Researcher: A tyrosine on a strand marks this site on the target, a DUF3499 family protein from Acidimicrobiales. The binder is a nanobody, and numbering runs sequentially along each chain.

The target sequence is: MRRSCARPGCGEPAVVTLSYDYRAATVWLEPLAPEAHPMTHDLCERHAARTAPPRGWQLVMGSATPARPEPLLAS

The starting nanobody is: QVQLVESGGGMVQPGGSLRLSCAASGFTDSYGLMHWVRRAPGKGPEWVSTINYNGRGTSYADSVEGRFTISRDNAKNTLYLQMNSLKPEDTALYYCAKDSYGDYGGLRWYWGQGTQVTVSS

Folding the sequences together gives this model.
């Protein structure tokens, strides 16, 4: 069965898995995982883009391929 | 209007038990996770435990696993934290939280006011 966005009333196909890394205080947004998980959220692109992390946590896009070293002097 | 109200905090001796409750109202979604987060004096927030909408998915911080149990009663829209074998380091303001959707937008956390737990001789 195809998975849909978890936002009530949306109905769009899910394309992102939202998960929490509680030790690192991080919300991860990654390409939709192959299987659903009870502790994650399946979201469409639009609602994933509107997600806000808890206060004091980071929001990070996962699966980024490092094409170059992370710049130490990035502004 | 969404609301989370915690109760059940108090003072207890080491080794004791408490059960916290959180009454949820005004949420229209059933898919969000519910969480307990605590803030000890002089420290930042520390996540404690999370439960999914049907109660089958749970997760605990290493520091409380085996001692605390998260549960929910969906008929009463109430979240619980059973805390056993309490230690002085469990002293904190305990917050209930829910990740949910507002009137418009994406997923975010909503917070209660907290209930104080003090573990002391």
């Amino acid at each position: 069965m195809r998975r849909s966005c978890a936002r009530p009333g949306c109905g769009e196909p899910a394309v992102v898995t939202l998960s929490y890394d509680y030790r690192a205080a991080t919300v991860w947004l990654e390409p939709l995982a192959p299987e659903a998980h009870p502790m994650t959220h399946d979201l469409c692109e639009r609602h994933a883009a509107r997600t806000a992390p808890p206060r004091g946590w980071q929001l990070v896009m996962g699966s980024a391929t490092p094409a170059r070293p992370e710049p130490l002097l990035a502004s | 209007q969404v609301q989370l109200v915690e109760s059940g905090g108090g003072m207890v001796q080491p080794g004791g038990s408490l059960r916290l409750s959180c009454a949820a109202s005004g949420f229209t979604d059933s898919y969000g996770l519910m969480h307990w987060v605590r803030r000890a004096p002089g420290k930042g927030p520390e996540w404690v435990s999370t439960i999914n909408y049907n109660g089958r998915g749970t997760s605990y911080a290493d520091s409380v696993e085996g001692r605390f149990t998260i549960s929910r009663d969906n008929a009463k829209n109430t979240l619980y934290l059973q805390m056993n074998s309490l230690k002085p380091e469990d002293t904190a303001l305990y917050y209930c939280a829910k990740d949910s959707y507002g009137d418009y937008g994406g997923l975010r956390w909503y917070w209660g006011q907290g209930t104080q737990v003090t573990v002391s001789s």

How do they meet?

Modeller: All structures and outcomes here come from computation, not measurement. That tyrosine, target Tyr20, hydrogen bonds with binder Asp99 and Trp109 and lies against binder Leu33. The nanobody's CDR2 loop meets target Tyr22, Pro38 and Met39, while CDR3 reaches target Arg7 and Ala52. Each swap is compared with the parent sequence, the best design so far.

Researcher: Tell me plainly whether Gly105→Trp helps or harms binding.

Modeller: Neither, really, in the prediction. This CDR3 glycine hydrogen bonds through its backbone to target Arg7. Tryptophan gives up that bond and only grazes target Arg50, suggesting that the bond matters little. The parent keeps glycine.

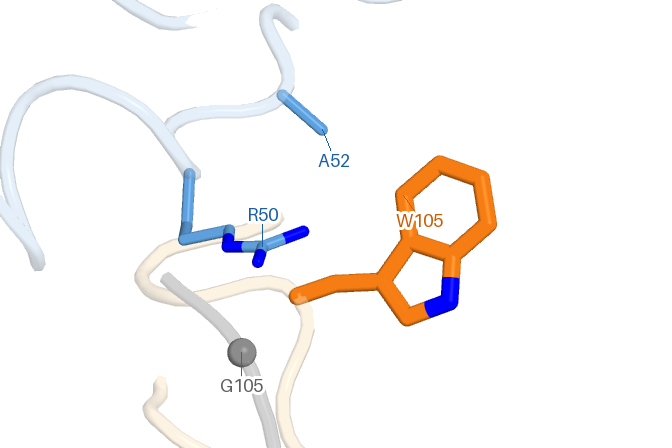
Gly105→Trp beside target Arg50 and Ala52, with the old residue gray, the new one orange and the target's residues blue. These views use one predicted model apiece and draw its polar contacts as dashes; some don't hold up in repeat predictions, and the text doesn't count them.

Researcher: Is Asp99→Ser harmful or helpful to the complex?

Modeller: Very harmful, as modelled. From CDR3, aspartate hydrogen bonds to target Tyr20 and His41, whereas serine leaves the nanobody without a reliable placement. A shorter, uncharged side chain probably cannot bridge those partners as the carboxylate does.

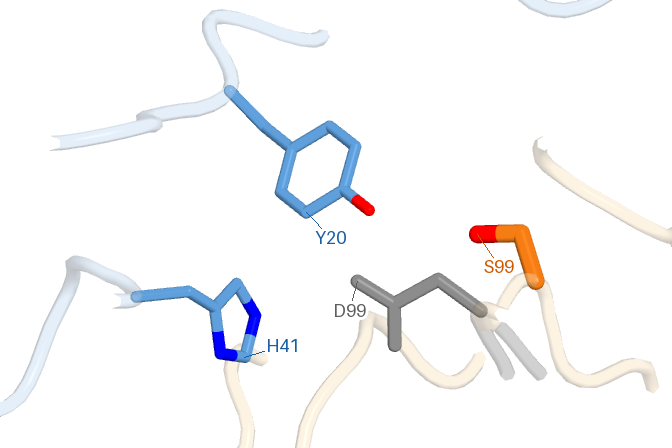
Asp99→Ser with target Tyr20 and His41.

Researcher: How would Leu33→Ser change the interaction with the target?

Modeller: It is predicted to weaken it. This CDR1 leucine rests against target Tyr20 and Met39, and with serine the arrangement becomes uncertain. An aromatic ring and a methionine likely want more hydrophobic cover than a small polar residue offers.

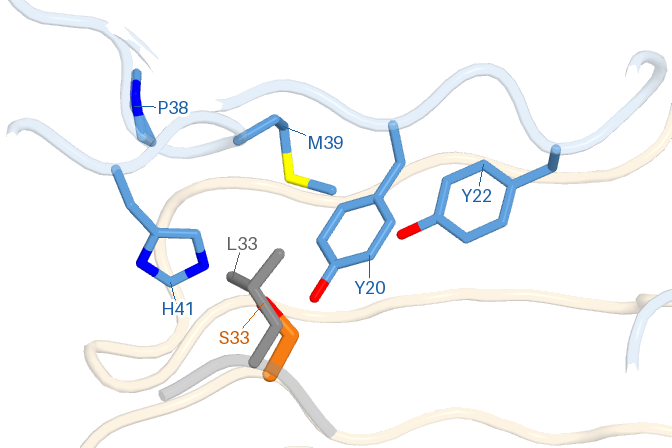
Leu33→Ser among target Tyr20, Tyr22, Pro38, Met39 and His41.

Researcher: Does Gly32→Asn help or harm binding?

Modeller: It helps predicted binding, and Asn32 enters the parent sequence. Old and new residues alike only brush target His41 from CDR1, so the contacts don't explain the gain.

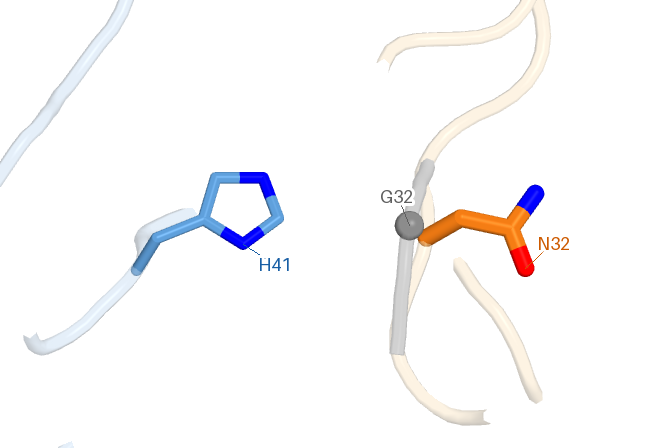
Gly32→Asn near target His41.

Researcher: Is Tyr53→Arg harmful or helpful?

Modeller: Harmful, by the computation, so tyrosine stays. Neither side chain at this CDR2 position keeps a lasting contact with the target, which leaves the cause open.

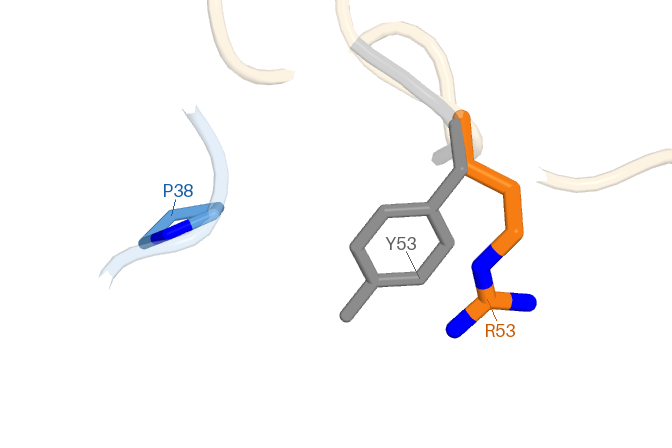
Tyr53→Arg with target Pro38.

Researcher: How would Ser59→Ile change the interaction?

Modeller: It is expected to strengthen it greatly, and Ile59 is carried forward. Serine in this part of CDR2 hardly reaches target Met39, while isoleucine settles against both Met39 and target Tyr22. The larger hydrocarbon side chain plausibly shields a hydrophobic patch that serine leaves open to water.

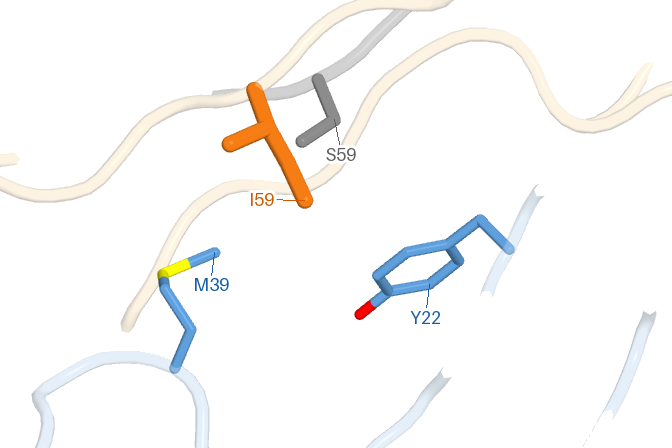
Ser59→Ile beside target Tyr22 and Met39.

Researcher: Tell me whether Trp109→Tyr helps or harms.

Modeller: It harms predicted binding severely. In the parent, this CDR3 tryptophan hydrogen bonds to target Tyr20 and nestles among target Tyr20, Tyr22, Pro54 and Trp57. Tyrosine yields no trustworthy complex. It can also donate a hydrogen bond, but its smaller ring and differently placed donor probably fit this surface poorly.

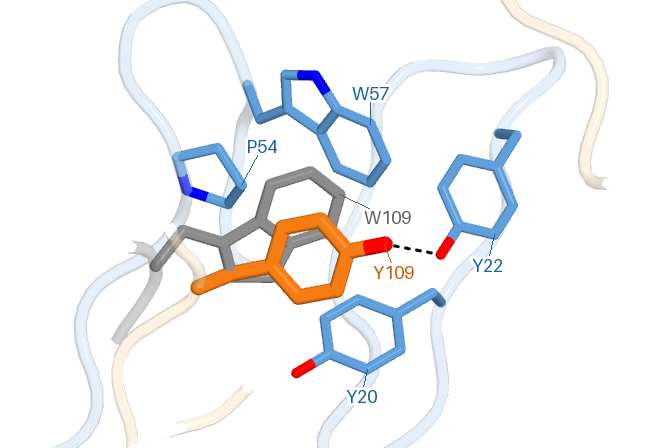
Trp109→Tyr among target Tyr20, Tyr22, Pro54 and Trp57.

Researcher: Is Trp109→Phe harmful or helpful to the complex?

Modeller: Very harmful in the model, again with no dependable placement. Phenylalanine has neither tryptophan's breadth nor a polar group for target Tyr20. Together, these steps suggest that being aromatic is not enough here, and the parent keeps tryptophan.

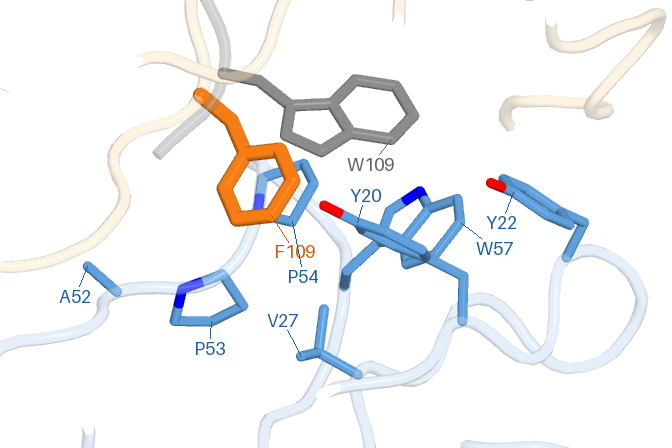
Trp109→Phe with target residues including Tyr20, Tyr22, Pro54 and Trp57.

Researcher: What would Leu33→Ile do to the interaction?

Modeller: It would weaken it sharply, the prediction says. Leucine's fit against target Tyr20 and Met39 gives way to an uncertain arrangement. Isoleucine is just as large and similarly hydrophobic, but branches closer to the backbone. With serine also losing, I infer that this position depends on leucine's particular shape.

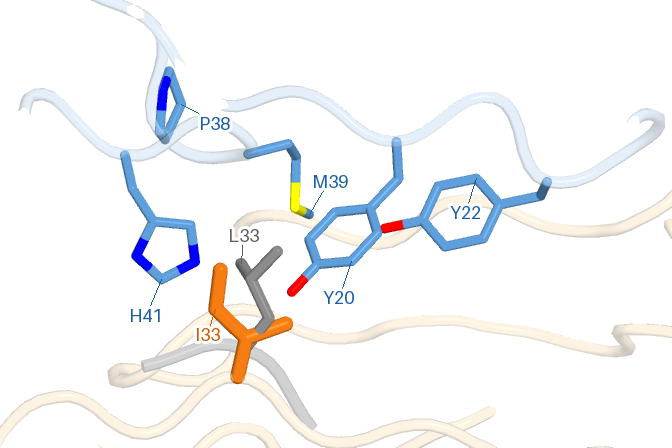
Leu33→Ile among target Tyr20, Tyr22, Pro38, Met39 and His41.

Researcher: Plainly, does Gly106→Val help or harm?

Modeller: It harms modelled binding. This CDR3 glycine skims target His47 and Arg50, while valine presses against target Arg50, Thr51 and Ala52. Binder Tyr101 gains a hydrogen bond to the backbone of target His47, and the backbones of binder Leu107 and target Arg50 bond too. However, Tyr101 loses its packing with target Pro8, as Leu107 does with target His41. The loop seems to shift, trading away contacts worth more than the new ones.

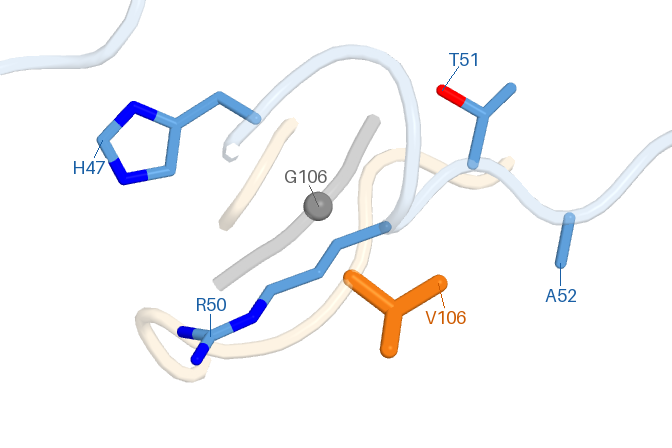
Gly106→Val with target His47, Arg50, Thr51 and Ala52.

Researcher: Is Gly57→Tyr harmful or helpful?

Modeller: Helpful, as computed, so Tyr57 joins Asn32 and Ile59 in the parent sequence. Glycine scarcely meets target Met39, whereas tyrosine extends from CDR2 to lie against target Pro38 and Met39. Binder Asn52 loses its contact with that methionine, but aromatic rings pair well with proline and methionine, which probably more than compensates.

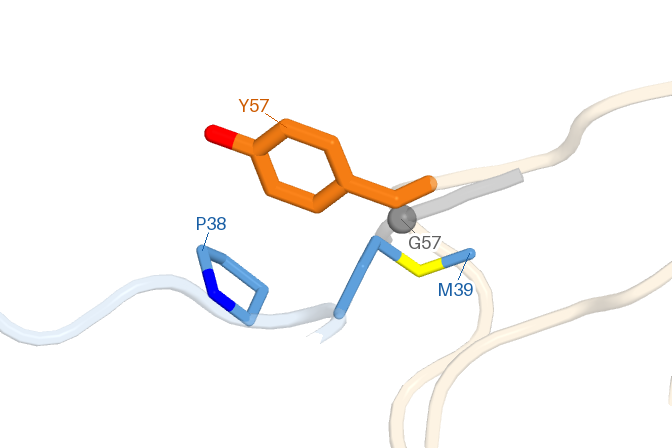
Gly57→Tyr beside target Pro38 and Met39.

Researcher: How would Asn32→Leu change the interaction?

Modeller: It is predicted to weaken it, so asparagine remains. Both residues make only glancing contact with target His41, and the leucine variant even gains a bond from the backbone of binder Gly105 to target Arg7. These contacts don't account for the preference.

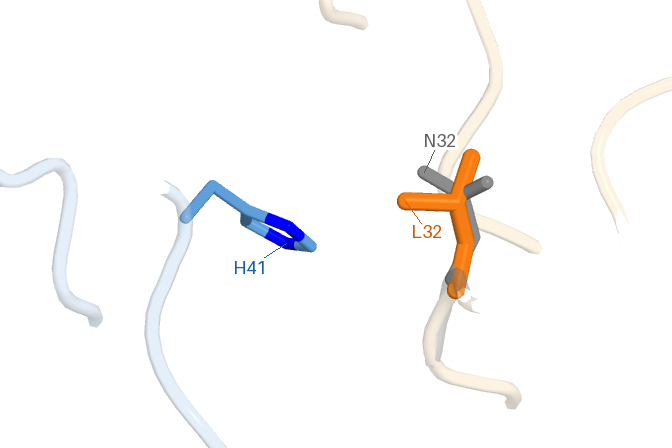
Asn32→Leu near target His41.

Researcher: Tell me plainly whether Thr50→Phe helps or harms.

Modeller: It does great harm to computed binding. In the current parent, this CDR2 threonine is tucked against target Tyr22 and Met39. With phenylalanine, no convincing complex emerges. The ring may simply be too bulky for the space.

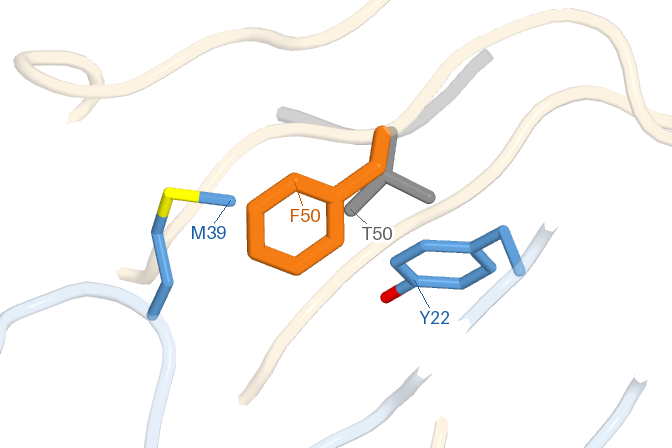
Thr50→Phe with target Tyr22 and Met39.

Researcher: Is Asn52→Lys harmful or helpful to the complex?

Modeller: Very harmful, according to the prediction. Asparagine in CDR2 leans on target Pro38. Lysine keeps that contact and adds a hydrogen bond to the proline's backbone, but binder Thr50 loses touch with target Met39. That loss, or the cost of placing a charge beside a hydrophobic patch, may outweigh the added bond.

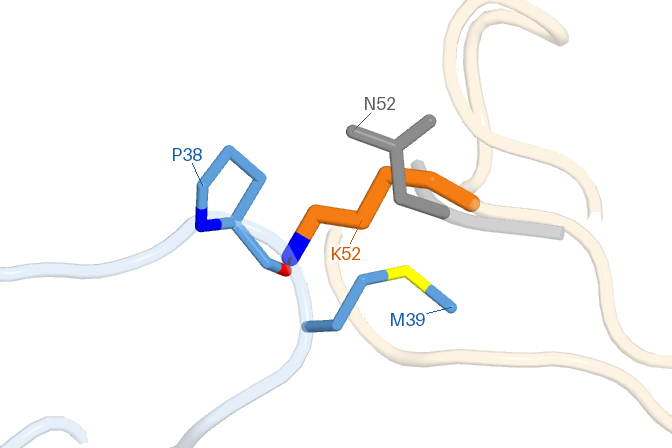
Asn52→Lys beside target Pro38 and Met39.

Researcher: How would Tyr104→Phe change the interaction?

Modeller: It likely wouldn't change it, going by the model. Both residues hydrogen bond to target Arg50 through the CDR3 backbone, so the tyrosine's hydroxyl appears dispensable. The parent stays as it is.

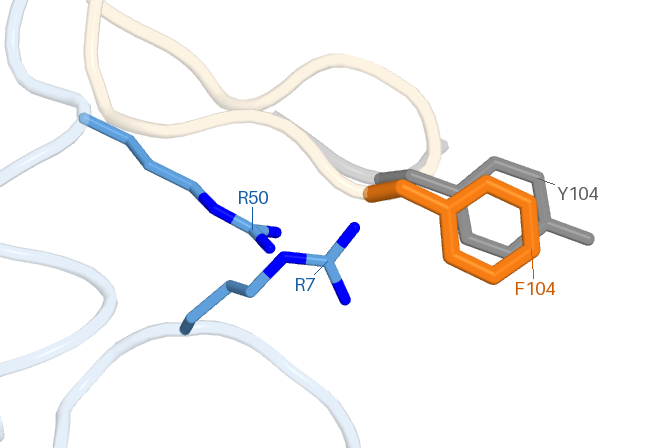
Tyr104→Phe with target Arg7 and Arg50.

Researcher: Does Gly105→Ala help or harm binding?

Modeller: Neither, really, as predicted, and glycine is retained. In this parent it only brushes target Arg7 and His47, while alanine makes a backbone hydrogen bond to Arg7. As in the tryptophan step at this position, having or lacking that bond seems to make little difference.

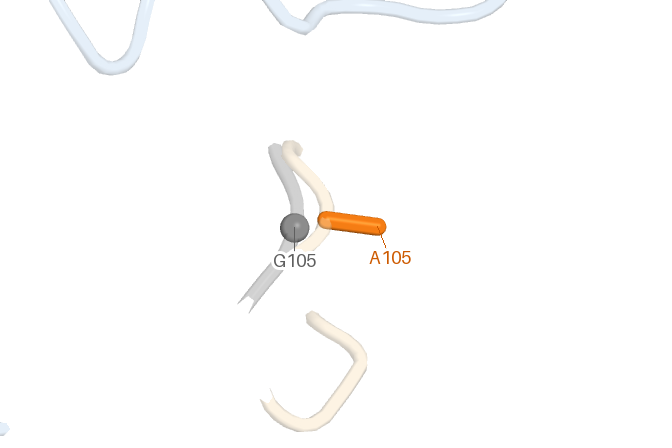
Gly105→Ala, with no target residue near enough to be drawn.

Researcher: Is Thr50→Ile harmful or helpful?

Modeller: Very harmful to the modelled complex. Like threonine, isoleucine sits against target Tyr22 and Met39. Elsewhere, binder His35 gains a hydrogen bond to target Tyr22, the backbone of binder Gly105 bonds to target Arg7, and binder Arg108 meets target Ala52. Yet binder Trp109 parts from target Trp57. Since phenylalanine also loses, a larger, nonpolar side chain here may unsettle the surrounding fit.

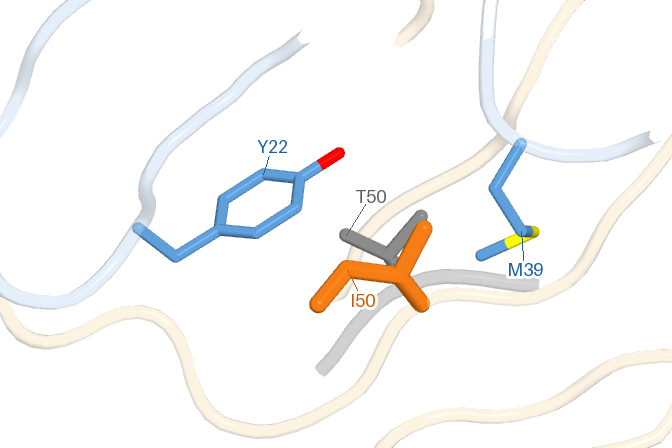
Thr50→Ile with target Tyr22 and Met39.

Researcher: Which design ranks highest overall?

Modeller: The one carrying Gly32→Asn/Gly57→Tyr/Ser59→Ile, which is predicted to bind far better than the start and has a confidently modelled interface.

Its sequence is: QVQLVESGGGMVQPGGSLRLSCAASGFTDSYNLMHWVRRAPGKGPEWVSTINYNGRYTIYADSVEGRFTISRDNAKNTLYLQMNSLKPEDTALYYCAKDSYGDYGGLRWYWGQGTQVTVSS

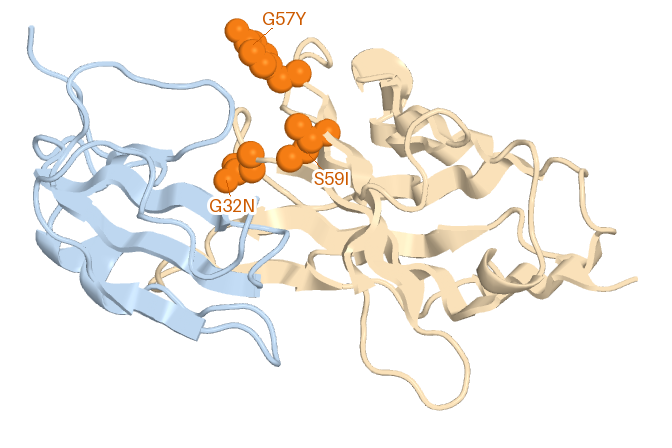
The whole final complex, with the target pale blue, the binder pale orange and the side chains from Gly32→Asn/Gly57→Tyr/Ser59→Ile as orange spheres.

Researcher: So what does this target want from a binder?

Modeller: Around target Tyr20, the predictions favor a closely matched set of binder side chains: Leu33 for hydrophobic shape, Asp99 for hydrogen bonds that also take in target His41, and Trp109 for a broad ring with its own donor. Over target Tyr22, Pro38 and Met39, they favor hydrophobic Ile59 and aromatic Tyr57 from the binder, alongside its compact, uncharged Thr50 and Asn52.

They also prefer binder Asn32 and Tyr53, for reasons the contacts don't reveal, and tolerate the swaps tried at 104 and 105. Binder Trp47, Tyr101 and Leu107 add packing, and binder Asp62 forms a salt bridge with target Arg23, but no step tests their worth.

The predictions argue against shrinking the binder's side chains at 33, 99 or 109, moving the branch at 33, adding bulk at 50 or 106, and putting a positive charge at 52 or 53. Added contacts appear to pay where they cover the target's hydrophobic surface and leave the existing fit largely intact.